User: The target is the polymer-forming cytoskeletal protein from Thermaceae, possibly a single domain of it.

Target sequence: MAVRKQYAITGRVGDKELGLSWDGQHLKGRIGGALGKDVNLSLESGFIQGRVGGLISGFTVNGQLSGSAVEARLGSDVVGTSLNLSVDGNGASGRMGGAVVGRDVKLQRTSGGFAGMIGSSLVQLETGASADVAALAAALAEYA

Starting nanobody, numbered sequentially like the target: EVQLVESGGGLVQAGGSLRLSCVASGITVSTANLAWYRQPPGNERDWVATITRLIIIYADSVKGRFTVSRDNAKNTLYLQMNSLEPEDTATYYCWDFDRKIWGQGTLVTVSS

A model of the two together, with the target as the first chain:
């Protein structure tokens, strides 16, 4: 009987607090405290999908986590943003939005998790989760 | 009173070097989450570099040319700028992420 190891993903992106858990398949929890949004994503065969927030005020998430990349759409094809990150043992880097309009994602592994910048937002995360999941979580907090 | 004061700006030729200082009061530089930003003439402020207790990270446009450091005894944050280009012309500001305060800025002009 296998029990999935769970990892907390806690900290801040800009002014938004993260309180999430990752068990290798589900990313769940909350971004933004009491007035924030619930996160409910699931991973199946490399594809991650679900929602942040409710049907009216939230957004869908659809993407791929490969261990070396995060490729996702936050929101619809028309109203939303893309996320394209490269991931390695030292962290994650890439873009939220397009090459011209958008913002840089730069995350570095630390002794207790990850830290860096998304645009002008400081990212400070404590987690044992993998870099691809941690980077996605930070991007969701920035976008939400 | 909490304050950040930048200095060290001036006129420099392309290819030259300049060191900026940000002296802090009411903030302990060795533990603070601090950044350098710059505002080119007629443009918005752009992120340059961030230093925390855990990381130092640079914008791609300055990586390899600029270095952030601290002098804890002087409670001062530094930005060493080498291989300066005309595109580096801007007013440079230090920023404290937690206290949400800016310094006054110091002007750097890089002539070709």
């Amino acid at each position: 009987m296998a029990v999935r190891k769970q990892y907390a993903i806690t900290g801040r992106v800009g002014d938004k607090e993260l309180g999430l858990s990752w068990d290798g398949q589900h990313l769940k929890g909350r971004i933004g405290g009491a007035l924030g949004k619930d996160v409910n994503l699931s991973l199946e065969s490399g594809f991650i999908q679900g929602r942040v927030g409710g049907l009216i005020s939230g957004f869908t998430v659809n993407g791929q986590l490969s261990g070396s990349a995060v490729e996702a759409r936050l929101g619809s094809d028309v109203v939303g943003t893309s996320l394209n990150l490269s991931v390695d043992g030292n962290g994650a880097s890439g873009r939220m939005g397009g090459a011209v309009v958008g913002r840089d994602v730069k995350l570095q592994r630390t002794s207790g998790g990850f830290a860096g910048m998304i645009g002008s937002s400081l990212v400070q995360l404590e987690t044992g989760a993998s870099a691809d999941v941690a980077a996605l979580a930070a991007a969701l907090a920035e976008y939400a | 009173e909490v304050q950040l004061v930048e200095s060290g700006g001036g006129l420099v030729q392309a290819g030259g070097s300049l060191r900026l200082s940000c002296v802090a009061s009411g903030i302990t530089v060795s533990t603070a989450n601090l950044a350098w930003y710059r505002q080119p003439p007629g443009n918005e402020r752009d992120w340059v570099a961030t230093i925390t207790r855990l990381i130092i990270i640079y914008a791609d446009s300055v990586k390899g040319r600029f270095t952030v450091s601290r002098d804890n005894a002087k409670n001062t944050l530094y930005l060493q700028m080498n291989s300066l280009e005309p595109e580096d012309t801007a007013t440079y500001y230090c920023w404290d992420f937690d206290r949400k305060i800016w310094g006054q800025g110091t002007l750097v002009t890089v002539s070709s």

Advisor: All structures and binding effects here are computed estimates that would take experiments to confirm.

User: What does F97L do? In the starting nanobody, Phe97 of CDR3 rests against the target's Met117 and Leu122.

Advisor: This variant is expected to be a much weaker binder, and the starting design remains the parent sequence. No reliable bound arrangement emerges. Leucine is still hydrophobic, but it is smaller and lacks a flat ring, so it probably cannot cover both target side chains as phenylalanine does.

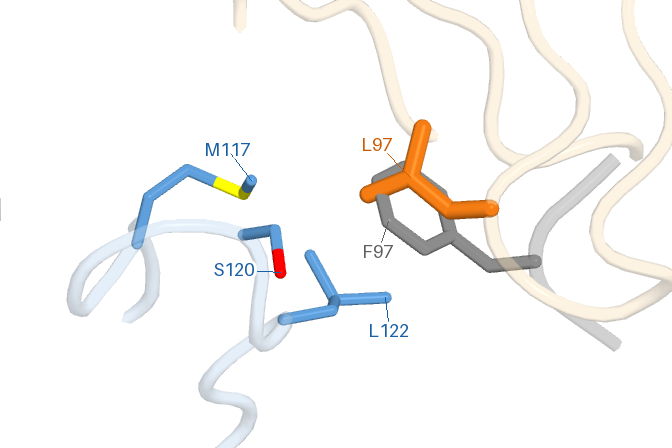
F97L beside target Met117, Ser120 and Leu122, with the old side chain in gray, the new one in orange and target residues in blue. The close-ups each come from a single predicted structure, whose polar contacts are dashed; the text counts only contacts that most of the models share.

User: How about I57T in CDR2, where isoleucine lies against the target's Lys106 and Gln108?

Advisor: The substitution is expected to hurt badly, so it is dropped. The nanobody's placement becomes uncertain. Threonine branches like isoleucine but is shorter and carries a hydroxyl, which likely leaves too little nonpolar surface to meet the carbon stems of those long target side chains.

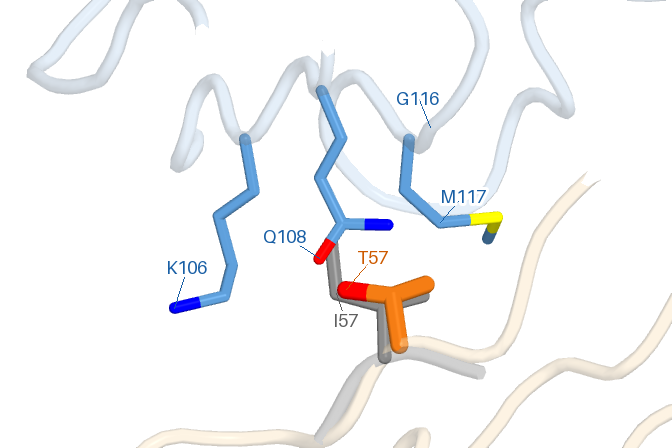
I57T with target Lys106, Gln108, Gly116 and Met117.

User: Suppose Phe97, with its contacts to target Met117 and Leu122, becomes a different aromatic residue through F97W.

Advisor: The modelled interface deteriorates sharply, and Phe97 stays. There is no dependable complex to inspect, but the fused rings of tryptophan may be too broad for the space. Taken with the leucine result, this suggests that size and shape matter here as well as hydrophobicity.

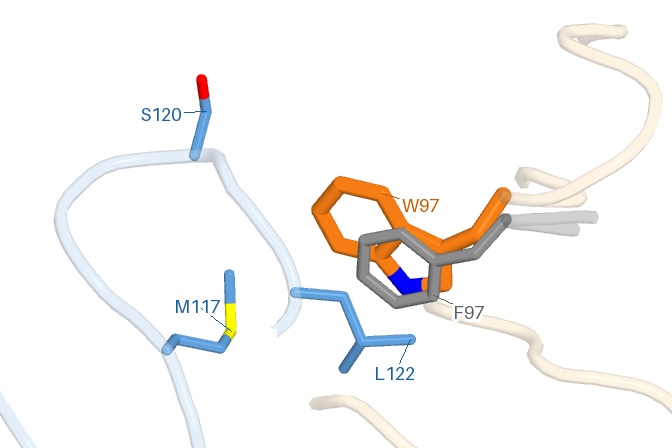
F97W near the target's Met117, Ser120 and Leu122.

User: What happens with I57L, again replacing the isoleucine that touches target Lys106 and Gln108?

Advisor: This one is expected to be a stronger binder, and it becomes the parent sequence. Leu57 keeps the contact with the target's Gln108 and reaches Gly116 and Met117, while Lys106 slips out of contact in this model. Leucine has the same atoms as isoleucine but branches farther from the backbone. That shape probably puts its methyl groups closer to the methionine and to the strand surface that glycine leaves exposed.

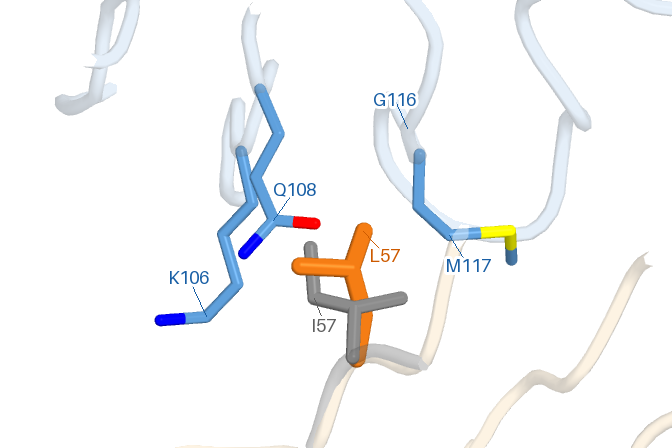
I57L among target Lys106, Gln108, Gly116 and Met117.

User: Thr50 in the binder's CDR2 also touches the target's Met117. What is the effect of T50S?

Advisor: It is expected to hurt a great deal and is not carried forward. The prediction no longer settles on a binding mode. Serine keeps the hydroxyl and gives up the methyl group, so the nonpolar part of threonine is likely what counts against the methionine.

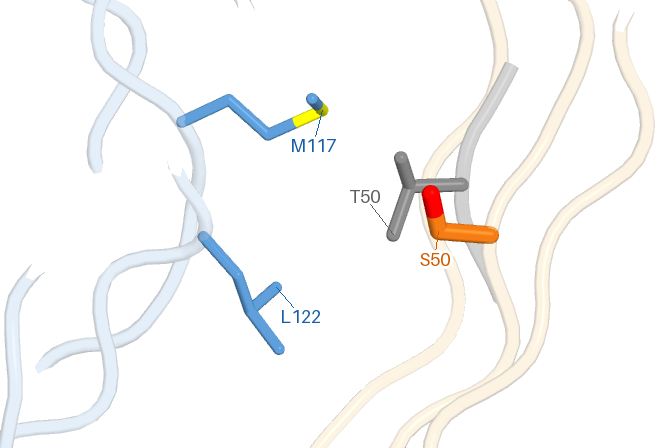
T50S alongside target Met117 and Leu122.

User: And D98N? Asp98, in the nanobody's CDR3, has no persistent contact with the target.

Advisor: The variant is expected to be a far weaker binder, so the parent sequence keeps Asp98. Asn98 makes no lasting contact either, and the contacts therefore do not explain the result. Removing the negative charge might disturb the loop that holds Phe97, or alter longer-range electrostatics, but both ideas are conjecture.

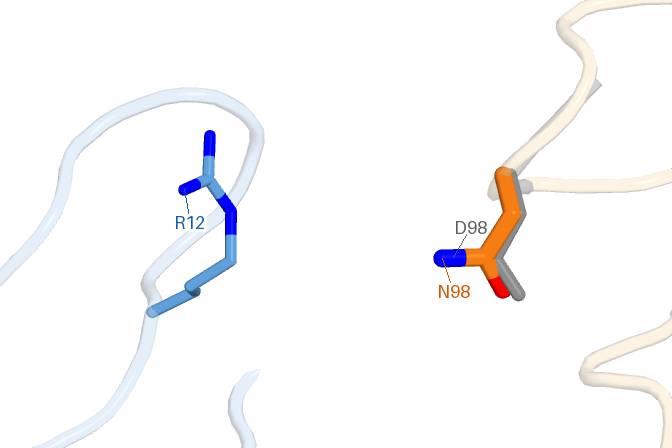
D98N shown with the target's Arg12.

User: What if F97R puts arginine in place of the ring that sits against target Met117 and Leu122?

Advisor: The modelled interface deteriorates severely, and the substitution is discarded. No trustworthy docking is found. Arginine has a carbon stem, but it is flexible and ends in a charge that methionine and leucine cannot stabilize. With leucine and tryptophan also faring poorly, this site appears to favor a nonpolar ring of just phenylalanine's size.

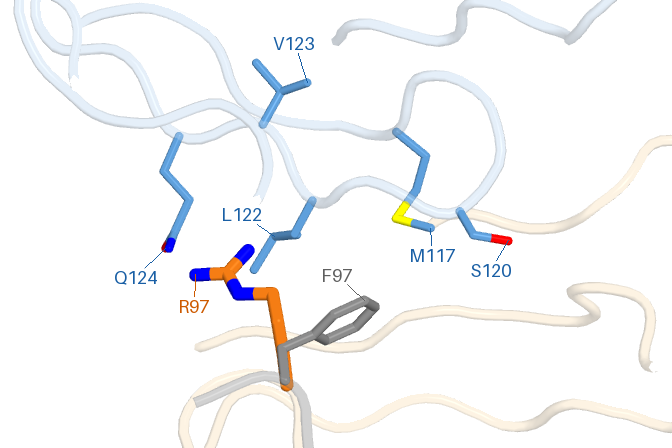
F97R overlaid on the parent's pose, with target Met117, Ser120, Leu122, Val123 and Gln124.

User: In CDR1, the binder's Asn33 leans on the target's Leu122. How does N33L fare?

Advisor: A much weaker binder is expected, so Asn33 is retained. Where the variant would sit is unclear. Pairing two leucines sounds reasonable, but the target's polar Gln124 is also nearby. The flat amide of asparagine, which can form hydrogen bonds, may suit this mixed surface better than a bulkier hydrocarbon.

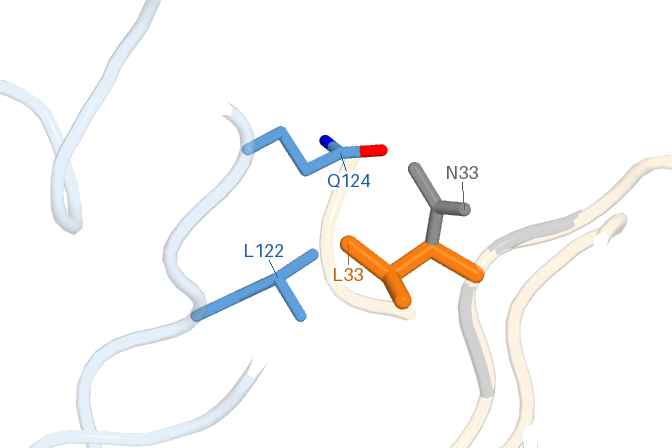
N33L placed on the parent's pose, next to target Leu122 and Gln124.

User: What about T52P? Thr52 of CDR2 only grazes the target's Leu122.

Advisor: This substitution is expected to hurt heavily, and the parent sequence stands. The model cannot place the nanobody with any certainty. Losing such a light contact hardly accounts for that. Proline restricts the backbone and removes both the backbone NH and the threonine hydroxyl, so it may distort CDR2, which carries several interface residues.

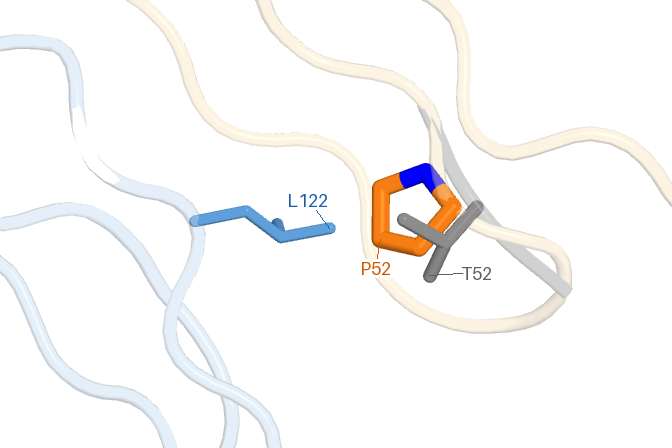
T52P superimposed on the parent's pose, near target Leu122.

User: Ile55, also in CDR2, covers the target's Ala115 and Gly116 in the parent sequence. What comes of I55N?

Advisor: The modelled interface deteriorates greatly, and isoleucine stays. No well-defined complex results. Alanine and glycine make a low patch with no side-chain hydrogen-bonding groups. A compact hydrocarbon can lie close against it, whereas an amide would probably lose contact with water and get little in return.

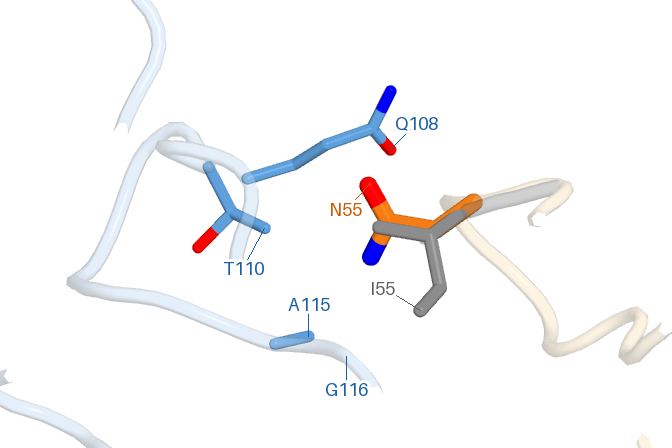
I55N on the parent's pose, with target Gln108, Thr110, Ala115 and Gly116.

User: How does T50I compare, replacing the threonine that contacts target Met117?

Advisor: The modelled interface improves, and this variant takes over as the parent sequence, carrying Ile50 together with Leu57. Ile50 still meets Met117. Elsewhere, the binder's framework residue Trp47 gains a hydrogen bond to the backbone of target Gly119. Isoleucine preserves threonine's branching while adding nonpolar surface, which probably fits the methionine more snugly and may help seat Trp47. That agrees with the poor result for the smaller, more polar serine.

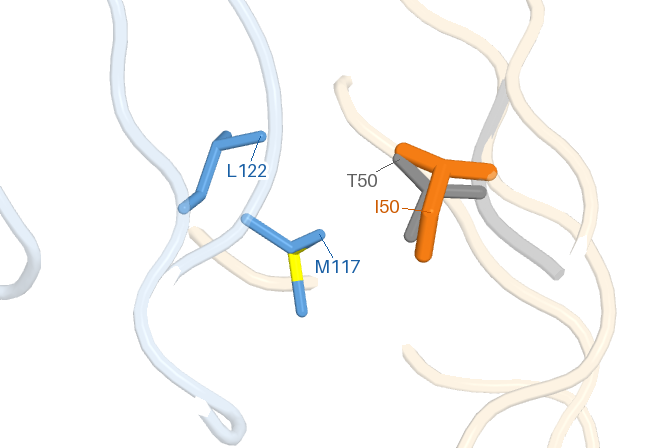
T50I next to target Met117 and Leu122.

User: In this parent sequence, the binder's Ile55 rests on the target's Ala115. What does I55Y give?

Advisor: It is expected to give a far weaker binder and is set aside. The bound orientation is left unresolved. Tyrosine's long, rigid ring likely needs more room than is available over the alanine, and it could push the neighboring CDR2 residues away from the target.

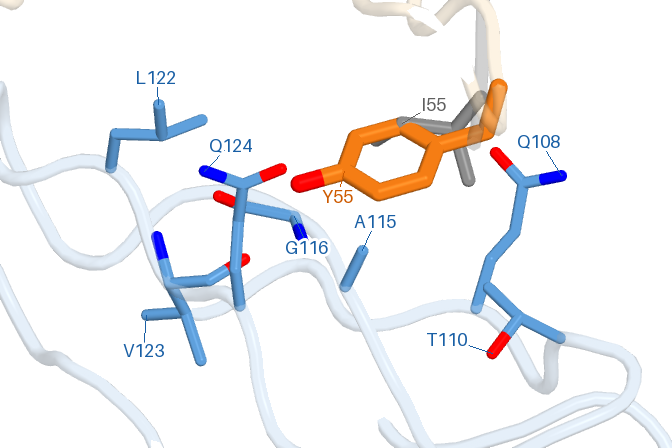
I55Y laid over the parent's pose, with target Gln108, Thr110, Ala115, Gly116, Leu122, Val123 and Gln124.

User: Leu57 of the nanobody now touches target Lys106, Gly116 and Met117. What changes with L57F?

Advisor: The substitution is expected to hurt substantially, so Leu57 remains. Of those contacts, Phe57 holds on to only Gly116, and the hydrogen bond from binder Trp47 to the Gly119 backbone disappears. The ring probably cannot tuck in where leucine does and shifts the surrounding interface. Across threonine, isoleucine, leucine and phenylalanine, the position seems to prefer a medium-sized aliphatic side chain branched away from the backbone.

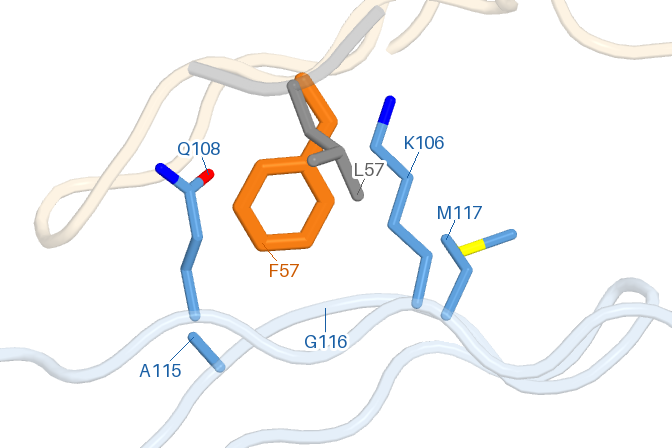
L57F with target Lys106, Gln108, Ala115, Gly116 and Met117.

User: And if I55M swaps the isoleucine over target Ala115 for methionine?

Advisor: A weaker binder is expected, though the setback is smaller than with asparagine or tyrosine. Ile55 is kept. Met55 touches the target's Gln108, Ala115 and Gly116. The binder's Thr52 and Leu54 both come up against target Gln124, with Thr52 also forming a hydrogen bond to it. However, Trp47 loses its hydrogen bond to the Gly119 backbone.

More contacts do not necessarily make a better design. The longer, more flexible methionine may tilt the nanobody toward Gln124 at the expense of the fit around Trp47.

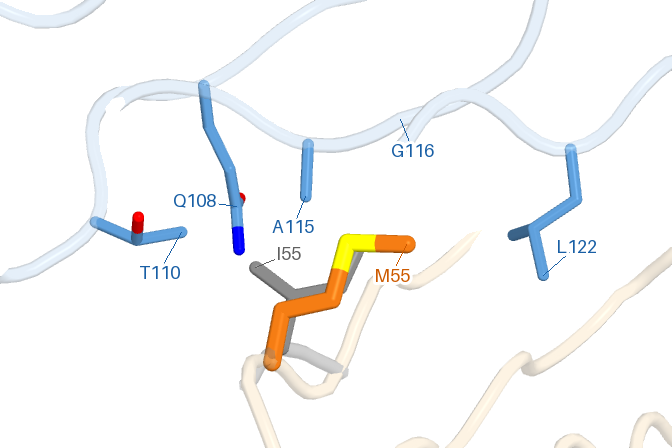
I55M near target Gln108, Thr110, Ala115, Gly116 and Leu122.

User: What is the prediction for I50R, given that the binder's Ile50 lies against target Met117?

Advisor: The modelled interface deteriorates drastically, and the parent sequence is unchanged. The variant finds no convincing position on the target. Arginine would probably crowd this spot and bury a charge beside the methionine. The variants at this position point to a branched, nonpolar side chain of moderate size.

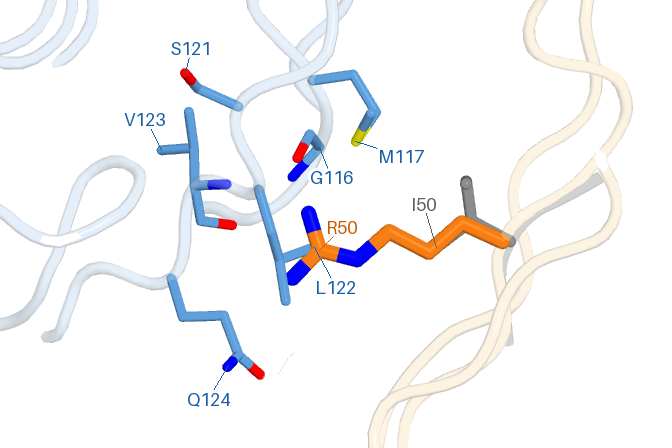
I50R overlaid on the parent's pose, with target Gly116, Met117, Ser121, Leu122, Val123 and Gln124.

User: Leu54 in CDR2 just brushes the target's Thr110 and Gln124. How does L54E turn out?

Advisor: It is expected to help, and Glu54 joins Ile50 and Leu57 in the new parent sequence. The glutamate makes only glancing contact with target Thr110, Ala115 and Gln124, while binder Asn33 gains a hydrogen bond to Gln124. No salt bridge appears for Glu54, so the benefit may be indirect. A water-friendly side chain could suit this lightly engaged position better than leucine and allow Asn33 to settle against its partner.

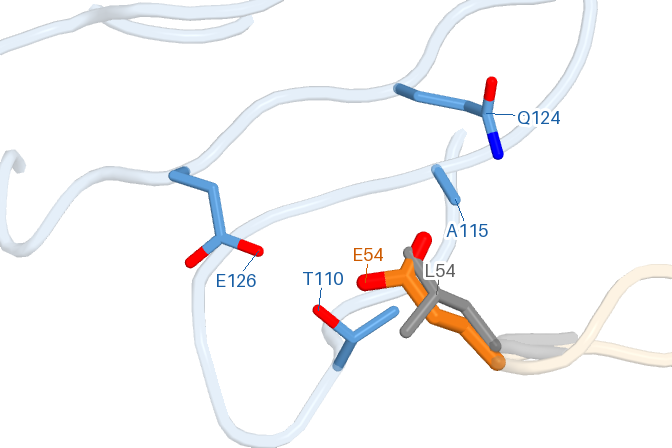
L54E with target Thr110, Ala115, Gln124 and Glu126.

User: What does T52F do, where the binder's threonine lightly touches target Leu122 and Gln124?

Advisor: This variant is expected to be a much weaker binder, so Thr52 stays. No credible bound structure is obtained. A light contact need not mean there is room to fill, and the ring may collide with the target or with the nanobody's own loops. Together with the proline result, this suggests that a small residue here helps preserve the shape and seating of CDR2.

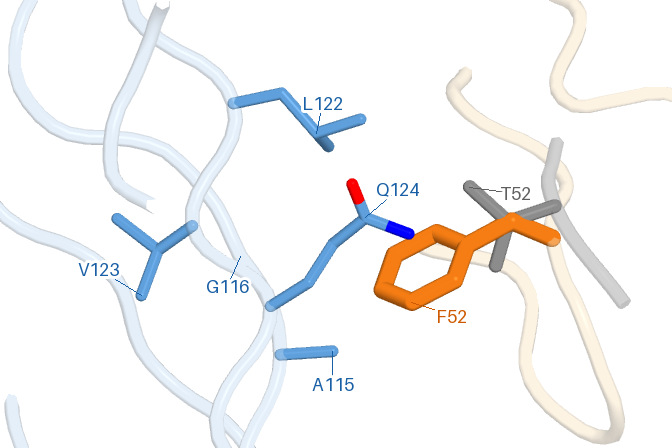
T52F near target Ala115, Gly116, Leu122, Val123 and Gln124.

User: Which design comes out best overall?

Advisor: The best combines T50I, L54E and I57L, all in CDR2. It is expected to be a much stronger binder than the starting nanobody, and its interface is predicted with confidence.

Final sequence: EVQLVESGGGLVQAGGSLRLSCVASGITVSTANLAWYRQPPGNERDWVAIITREIILYADSVKGRFTVSRDNAKNTLYLQMNSLEPEDTATYYCWDFDRKIWGQGTLVTVSS

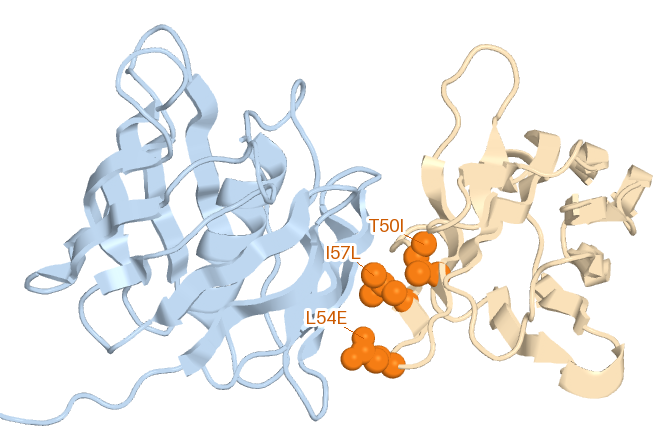
The whole final complex, with the target in pale blue, the binder in pale orange and the side chains that differ from the start as orange spheres.

User: So what does this target want from a binder?

Advisor: The predictions favor close nonpolar cover over the target's Met117 and its neighbors. Binder Trp47, Ile50, Leu57 and Phe97 all converge on that methionine. Phe97 extends to target Leu122, Leu57 also meets Lys106, Gln108 and Gly116, and Ile55 covers Ala115. The preferred shapes are specific: isoleucine at 50 and 55, leucine at 57 and phenylalanine at 97.

Polar contacts surround this core. Binder Asn33 lies against target Leu122 and hydrogen-bonds to Gln124, while Trp47 bonds to the Gly119 backbone. Binder Asp60 and Lys100 form salt bridges with target Lys106 and Asp15, respectively. Trp47, Asp60 and Lys100 are never substituted, so their importance is inferred from the modelled structure alone. The predictions also favor glutamate over leucine at binder position 54, and keeping Thr52 and Asp98 despite their slight or absent contact.

They argue against smaller or more polar side chains in the core, arginine at 50 or 97, leucine at 33 and proline at 52. Extra bulk is disfavored too, whether as aromatic rings at 52, 55 or 57, methionine at 55 or tryptophan at 97.